A helical tyrosine, flanked by a loop proline and a methionine, marks the binding site on the peptidase C39 domain of LktB, the leukotoxin translocation ATP-binding protein of Mannheimia haemolytica. From there the site spreads across a largely hydrophobic set of strands.

Target sequence: MEANHQRNDLGLVALTMLAQYHNISLNPEEIKHKFDLDGKGLSLTSWLLAAKSLALKAKHIKKEISRLHLVNLPALVWQDNGKHFLLVKVDTDNNRYLTYNLEQDAPQILSQDEFEACYQGQLILV

Starting minibinder, 84 residues: MTEKEKEEEKEAEKKLEKIYKKVEEIAELLKDDRSADVQAFLLKRFLKPDVMETNVEKLKRAEEMLEWLENSLKEVLKRRAAEE

A model of the two together, with the target as the first chain:
Amino acid sequence: MEANHQRNDLGLVALTMLAQYHNISLNPEEIKHKFDLDGKGLSLTSWLLAAKSLALKAKHIKKEISRLHLVNLPALVWQDNGKHFLLVKVDTDNNRYLTYNLEQDAPQILSQDEFEACYQGQLILV
Amino acid sequence: MTEKEKEEEKEAEKKLEKIYKKVEEIAELLKDDRSADVQAFLLKRFLKPDVMETNVEKLKRAEEMLEWLENSLKEVLKRRAAEE
């Protein structure tokens, strides 16, 4: 296991940010020890268990792009390749997506084509 | 960095400070709307000082996200007025 790979585990980054929003104290090393069993970052199942251990109510859902306006955003967009990001708001009138890029720690507005190129249909509602 | 670029960075820094104050004001009005409150939280997080980013580029992204937050404020105030 590599000692300093926060940028490689965007699930842990997301969990840390969400804990901060809810004023929940989180020790990243404790979370990794308890839930990152193979050292390759939090799996979806482990992420949900970690959130539950922090008293965060999280729900994994699948949702088509055409129905994202019905979702109670913001939500974590779960990516099988680990490139998770936050979906903050959808502008259906202009087909734009306000996201938060967890790698850059910065907001990013995606066009329809850009969002379709990466979105895999999975969300975690917190 | 040219003298013109230094002046642009200083102007951007002043604008970022104004945006931060505006986000704090909006956040107070939106504390009970989770979606907008998270937007304000993320924008405030993004606006914290960072020695490695240029203020001009940061300002562009901050202004874009502020626009979305301001639209969310309008939506919430419209709903509250309709609810009495």

None of these binders has been made or assayed, so every structure and every effect on binding is a prediction.

At the start, binder helix 2 lies against target Tyr21, Pro74 and Met17, while helix 3 covers target Leu98, Pro107 and Ile109. Each round edits the incumbent, the best binder so far.

## Round 1: positions 35, 37 and 38

Changing Ser35 to Asn, Asp37 to Ser and Val38 to Met is predicted to improve binding. Ser35 only grazes the target, whereas Asn35 hydrogen bonds to the backbone of target Leu73 and Val88 and rests against Pro74. Ser37 and Met38 keep their predecessors' partners, including target Tyr21. The longer reach of the amide is a plausible cause, though no edit is isolated. All three carry forward.

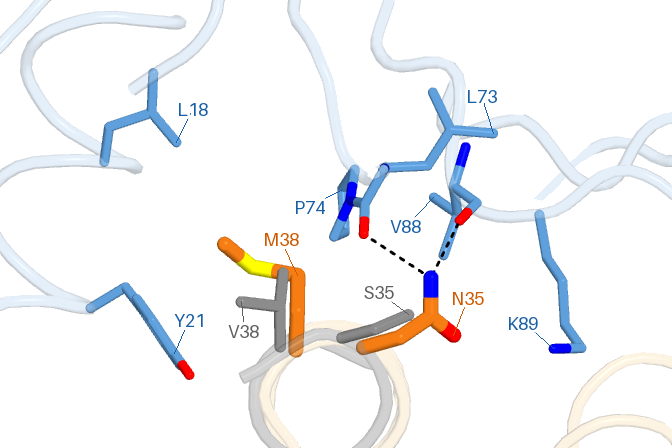
Ser35 to Asn and Val38 to Met, with old side chains gray, new ones orange, and target residues including Tyr21, Leu73, Pro74 and Val88 blue. Only one of the repeated predictions is pictured each time, with dashes for its possible hydrogen bonds; only those that persist from model to model count as bonds in the text.

## Round 2: positions 8, 22 and 51

Glu8 to Lys, Lys22 to Ser and Val51 to Thr are predicted to improve binding slightly. The helix 1 positions have no lasting target contact before or after, and loop residue 51 loses a faint brush with target Gln104 and Asp105. The contacts do not explain the gain, but this variant becomes the incumbent.

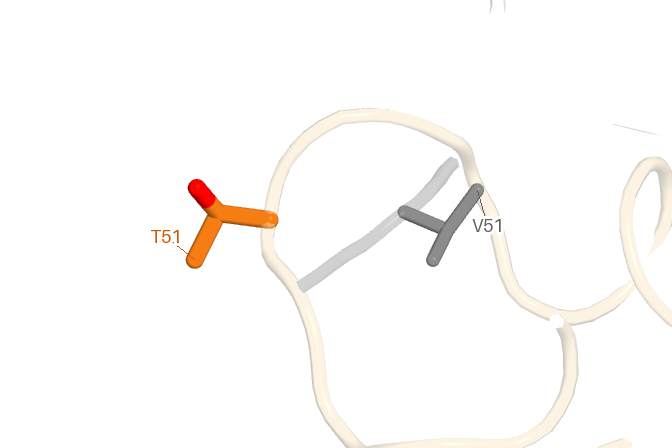
Val51 to Thr, with the old binder overlaid on the new pose and no target residue near enough to draw.

## Round 3: positions 34, 42 and 65

Together, Arg34 to Asn, Leu42 to Arg and Met65 to Val are predicted to impair binding severely. The variant cannot be placed reliably, so its contacts are unknown. In the incumbent, Arg34 bonds to the target backbone at Asn72, Leu73, Pro74 and Val126, Leu42 sits among target Met17, Leu86 and Tyr100, and Met65 covers target Leu98 and Pro107. Shortening residue 34 and burying a charge at 42 could both be costly.

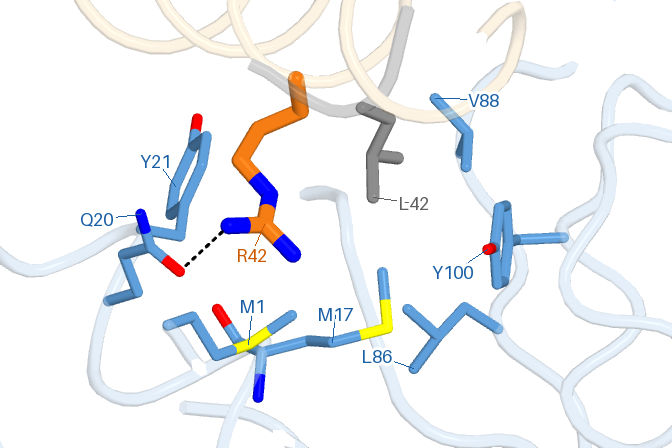
Leu42 to Arg, with target Met17, Leu86, Val88 and Tyr100.

## Round 4: positions 37, 38 and 42

The edits Ser37 to Tyr, Met38 to Leu and Leu42 to Val are predicted to impair binding greatly. Tyr37 touches target Tyr21 without serine's hydrogen bond, and Val42 trades target Leu86 for Val88. Leu38 adds contacts, but binder Arg34 loses its bonds to target Asn72 and Pro74, suggesting that helix 2 seats less well. The incumbent stays.

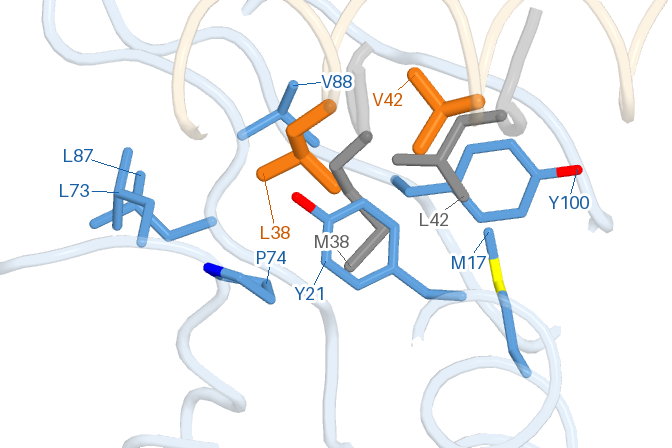
Met38 to Leu and Leu42 to Val, with target Met17, Tyr21, Pro74 and Val88.

## Round 5: positions 26, 36 and 49

Replacing three residues, Ile26 to Tyr, Ala36 to Gly and Pro49 to Ser, is predicted to improve binding. Positions 26 and 36 stay off the interface, and Ser49 only just reaches target Asp105. Nearby, binder Thr51 gains a hydrogen bond to the backbone of target Gln104. Removing the proline may let the loop adjust, although the edits cannot be separated. This is the new incumbent.

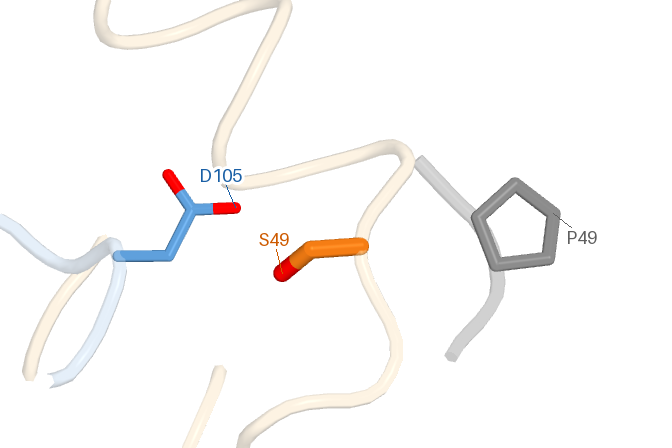
Pro49 to Ser near target Asp105, with the old binder overlaid on the new pose.

## Round 6: positions 34, 38 and 61

With Arg34 to Lys, Met38 to Phe and Arg61 to Ile, predicted binding is about unchanged. Of the arginine's backbone bonds, Lys34 keeps only that to target Val126, and Ile61 gives up hydrogen bonds to target Gln104 and Pro107. Phe38 reaches further, to target Leu18 and Leu86, which may offset those losses. The edits are not kept.

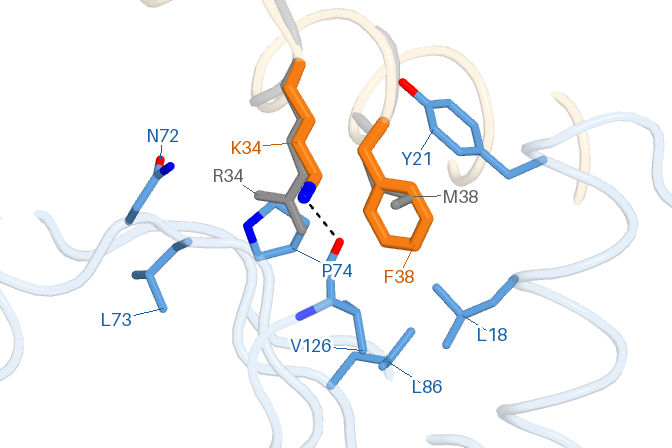
Arg34 to Lys and Met38 to Phe, with target Leu18, Tyr21, Pro74, Leu86 and Val126.

## Round 7: positions 38, 42 and 45

Met38 to Ile, Leu42 to Tyr and Arg45 to Tyr are predicted to impair binding. Ile38 and Tyr42 retain the old packing partners. Tyr45 still lies on target Met17 but loses the hydrogen bond to target Gln20 and the salt bridge with Asp105. A neutral ring cannot replace that charge pair, which may account for the decline.

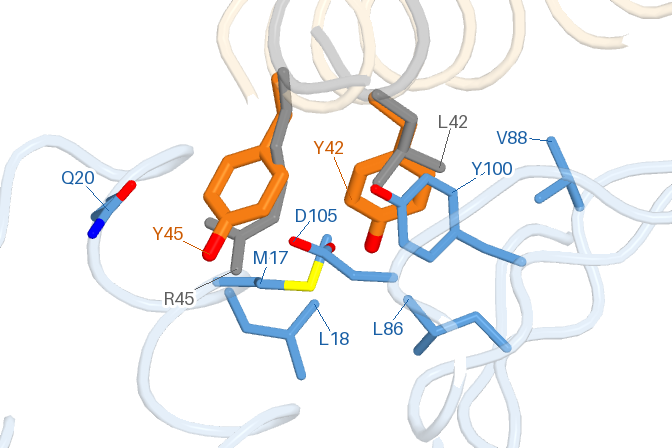
Leu42 to Tyr and Arg45 to Tyr, with target Met17, Gln20, Tyr100 and Asp105.

## Round 8: positions 34, 39 and 45

Combining Arg34 to Leu, Gln39 to Glu and Arg45 to Leu is predicted to impair binding. Leu34 rests on target Pro74 and Leu45 on target Met17, but neither side chain can donate the hydrogen bonds that arginine does. Glu39 keeps glutamine's place against target Val88 and Leu98, bringing a charge to a nonpolar surface. Any of these may contribute.

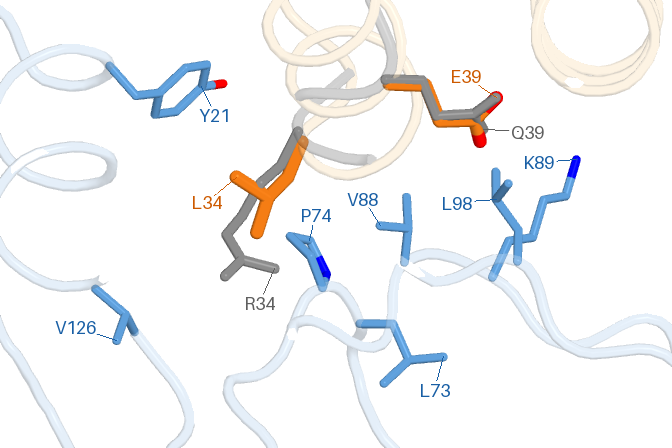
Arg34 to Leu and Gln39 to Glu, with target Pro74, Val88, Leu98 and Val126.

## Round 9: positions 34, 46 and 72

Arg34 to Leu, Phe46 to Asp and Ser72 to Trp are predicted to impair binding sharply. Leu34 again forfeits the backbone bonds. Phe46 covers target Ala106 and Pro107, while Asp46 reaches only the proline and probably suits that nonpolar patch poorly. Trp72 makes firmer contact with target Lys89, apparently too little to compensate.

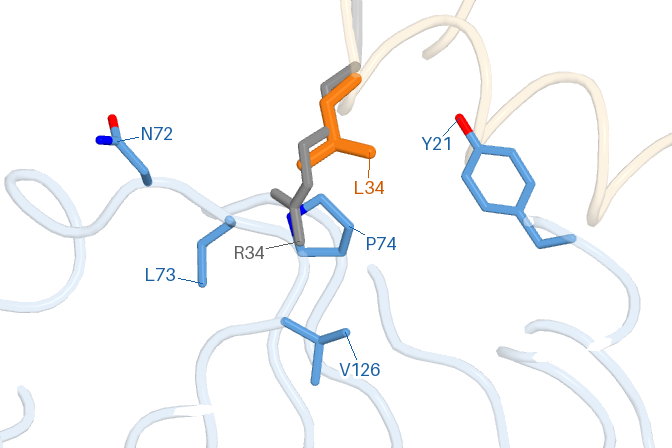
Arg34 to Leu, with target Tyr21, Asn72, Leu73, Pro74 and Val126.

## Round 10: positions 39, 41 and 61

The set Gln39 to Phe, Phe41 to Met and Arg61 to Lys is predicted to impair binding. Phe41 spans target Met17, Gln20 and Tyr21, whereas Met41 meets only the tyrosine. Lys61 loses the bond to target Gln104. Phe39 finds no new partners, and its bulk may disturb binder Asn35, which exchanges its backbone bonds for one to target Asn72.

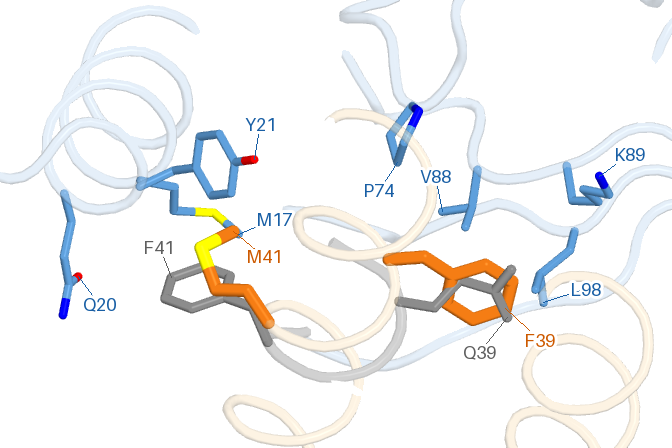
Gln39 to Phe and Phe41 to Met, with target Met17, Gln20, Tyr21, Val88 and Leu98.

## Round 11: positions 34, 45 and 65

Editing Arg34 to Ile, Arg45 to Tyr and Met65 to Asp is predicted to impair binding heavily. Ile34 merely skims target Tyr21, and Tyr45 touches target Asp105 without a salt bridge. Asp65 loses target Leu98 and sets a carboxylate against Pro107. The likely cost is lost polar anchoring plus a charge on a hydrophobic surface.

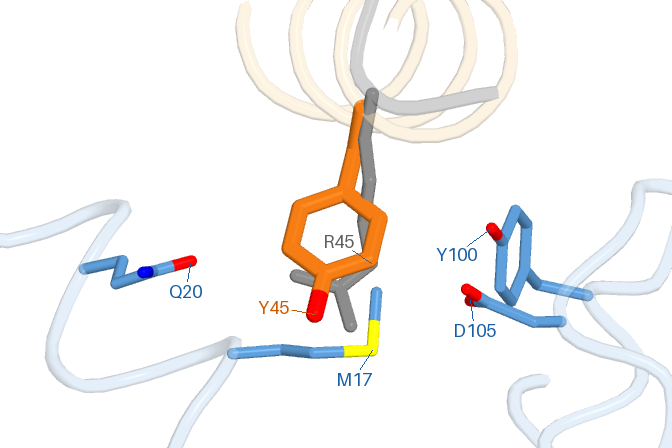
Arg45 to Tyr, with target Met17, Gln20, Tyr100 and Asp105.

## Round 12: positions 38, 65 and 68

Met38 to Phe, Met65 to Ala and Trp68 to Phe leave predicted binding much as it is. Phe38 again adds target Leu18 and Leu86, while Ala65 falls short of target Leu98. Phe68 keeps the tryptophan's contacts along the target strands except Tyr97, and binder Glu67 gains a salt bridge with target Arg96. Gains and losses may cancel, and the incumbent stands.

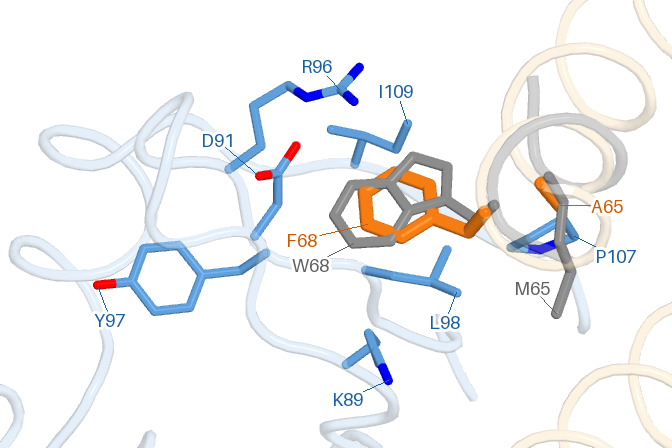
Trp68 to Phe and Met65 to Ala, with target Lys89, Arg96, Leu98, Pro107 and Ile109.

## Round 13: positions 38, 49 and 68

Taken together, Met38 to Phe, Ser49 to His and Trp68 to Asn are predicted to impair binding. Phe38 packs as in round 12, and His49 hydrogen bonds to target Asp105. Asn68, however, keeps only target Leu98 from the broad patch under tryptophan, and binder Arg45 loses its bond to target Gln20. The contrast with round 12 suggests that position 68 needs a ring.

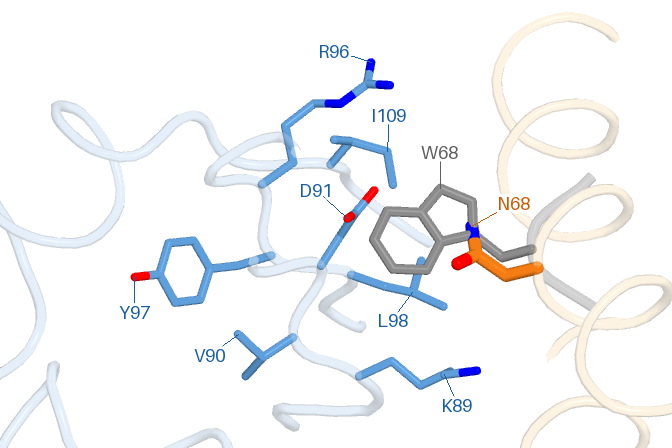
Trp68 to Asn, with target Lys89, Asp91, Arg96, Tyr97, Leu98 and Ile109.

## Round 14: positions 38, 45 and 51

Met38 to Asp, Arg45 to Pro and Thr51 to Arg are predicted to impair binding drastically. No dependable model of the complex emerges, so any explanation rests on the old contacts. Aspartate would put a charge against target Tyr21 and Pro74, while proline would remove the salt bridge to target Asp105 and could distort helix 2.

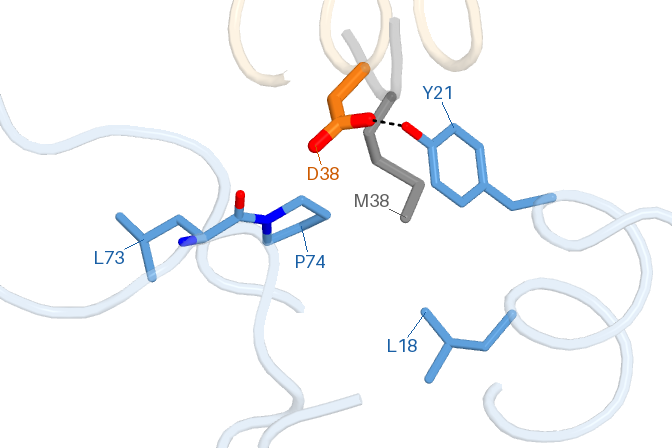
Met38 to Asp, with target Leu18, Tyr21, Leu73 and Pro74.

## Round 15: positions 37, 38 and 42

Changing Ser37 to Leu, Met38 to Val and Leu42 to Val is predicted to impair binding. Leu37 loses the hydrogen bond to target Tyr21 and hardly meets it. Val38 keeps the same partners, but Val42 retains only target Tyr100, losing Met17 and Leu86. As in round 4, valine may be too short for position 42.

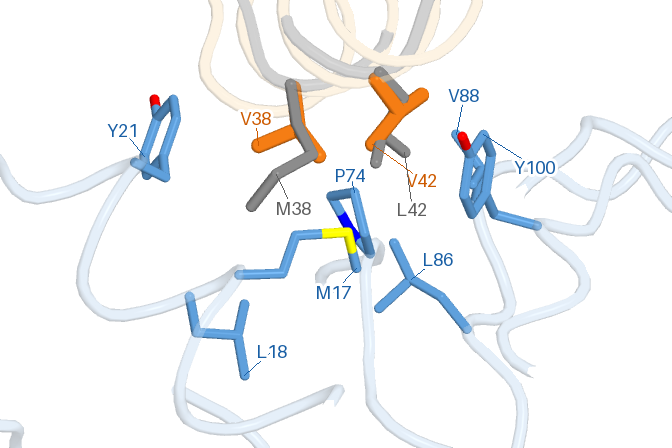
Leu42 to Val and Met38 to Val, with target Met17, Tyr21, Pro74, Leu86 and Tyr100.

## Round 16: positions 37, 55 and 65

After Ser37 to Asn, Asn55 to Gln and Met65 to Ala, predicted binding is essentially level. Asn37 preserves the hydrogen bond to target Tyr21, and position 55 remains off the interface. Ala65 again gives up target Leu98, suggesting that the full methionine is dispensable. The incumbent is retained.

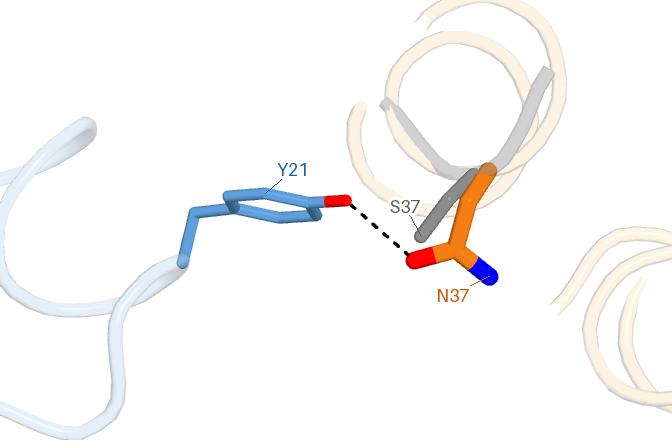
Ser37 to Asn beside target Tyr21.

## Round 17: positions 38, 41 and 51

Met38 to Leu, Phe41 to Val and Thr51 to Leu are predicted to impair binding. Leu38 still meets target Tyr21 and Pro74, but Val41 loses target Met17 and Gln20, and Leu51 lacks the bond to the backbone of target Gln104. With round 10, this points to a role for the broad ring at 41, though neither round isolates it.

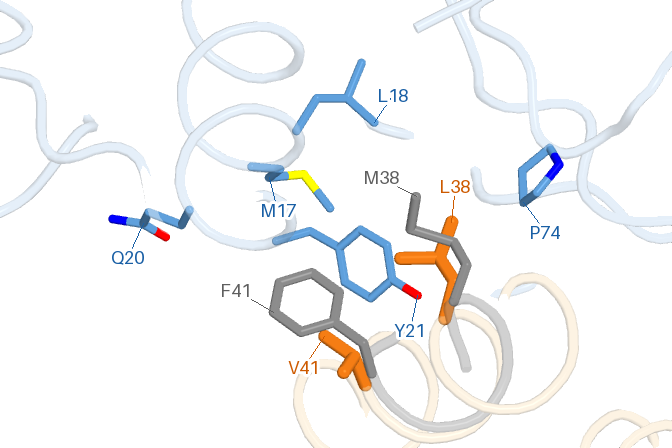
Met38 to Leu and Phe41 to Val, with target Met17, Gln20, Tyr21 and Pro74.

## The resulting design

The best design is the round 5 variant, which carries the edits of rounds 1, 2 and 5 and is predicted to bind far better than the start.

Final sequence: MTEKEKEKEKEAEKKLEKIYKSVEEYAELLKDDRNGSMQAFLLKRFLKSDTMETNVEKLKRAEEMLEWLENSLKEVLKRRAAEE

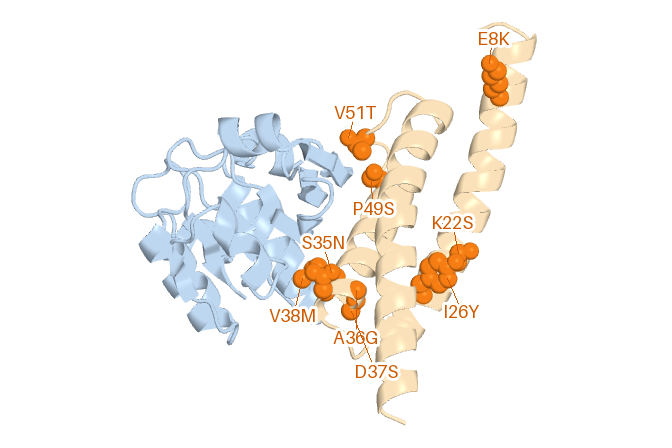
The whole final complex, with the target pale blue, the binder pale orange and side chains that differ from the start as orange spheres.

## What the target wants

The predictions favor a hydrophobic face on binder helix 2 with an arginine at each end. Arg34 donates hydrogen bonds to the target's loop backbone, and Arg45 pairs with target Gln20 and Asp105. Between them, the preferred residues are Asn35 for further backbone bonds, a small hydrogen bonding residue such as Ser or Asn at 37, and Met or Phe at 38 against target Tyr21 and Pro74. Phe41 spans the target helix, Leu42 reaches target Leu86, and just beyond Arg45, Phe46 covers target Ala106 and Pro107.

On helix 3, the predictions favor an aromatic ring at 68 to cover the target's strands, while position 65 accepts Met or Ala. In the binder loop, Ser49 and Thr51 accompany an added bond to target Gln104.

Because edits come in groups, each preference is an inference. The predictions argue against charges at binder positions 38, 42, 46 and 65, aliphatic replacements for Arg34, uncharged replacements for Arg45, smaller side chains at 41 and 42, bulky ones at 37, and a small polar residue at 68.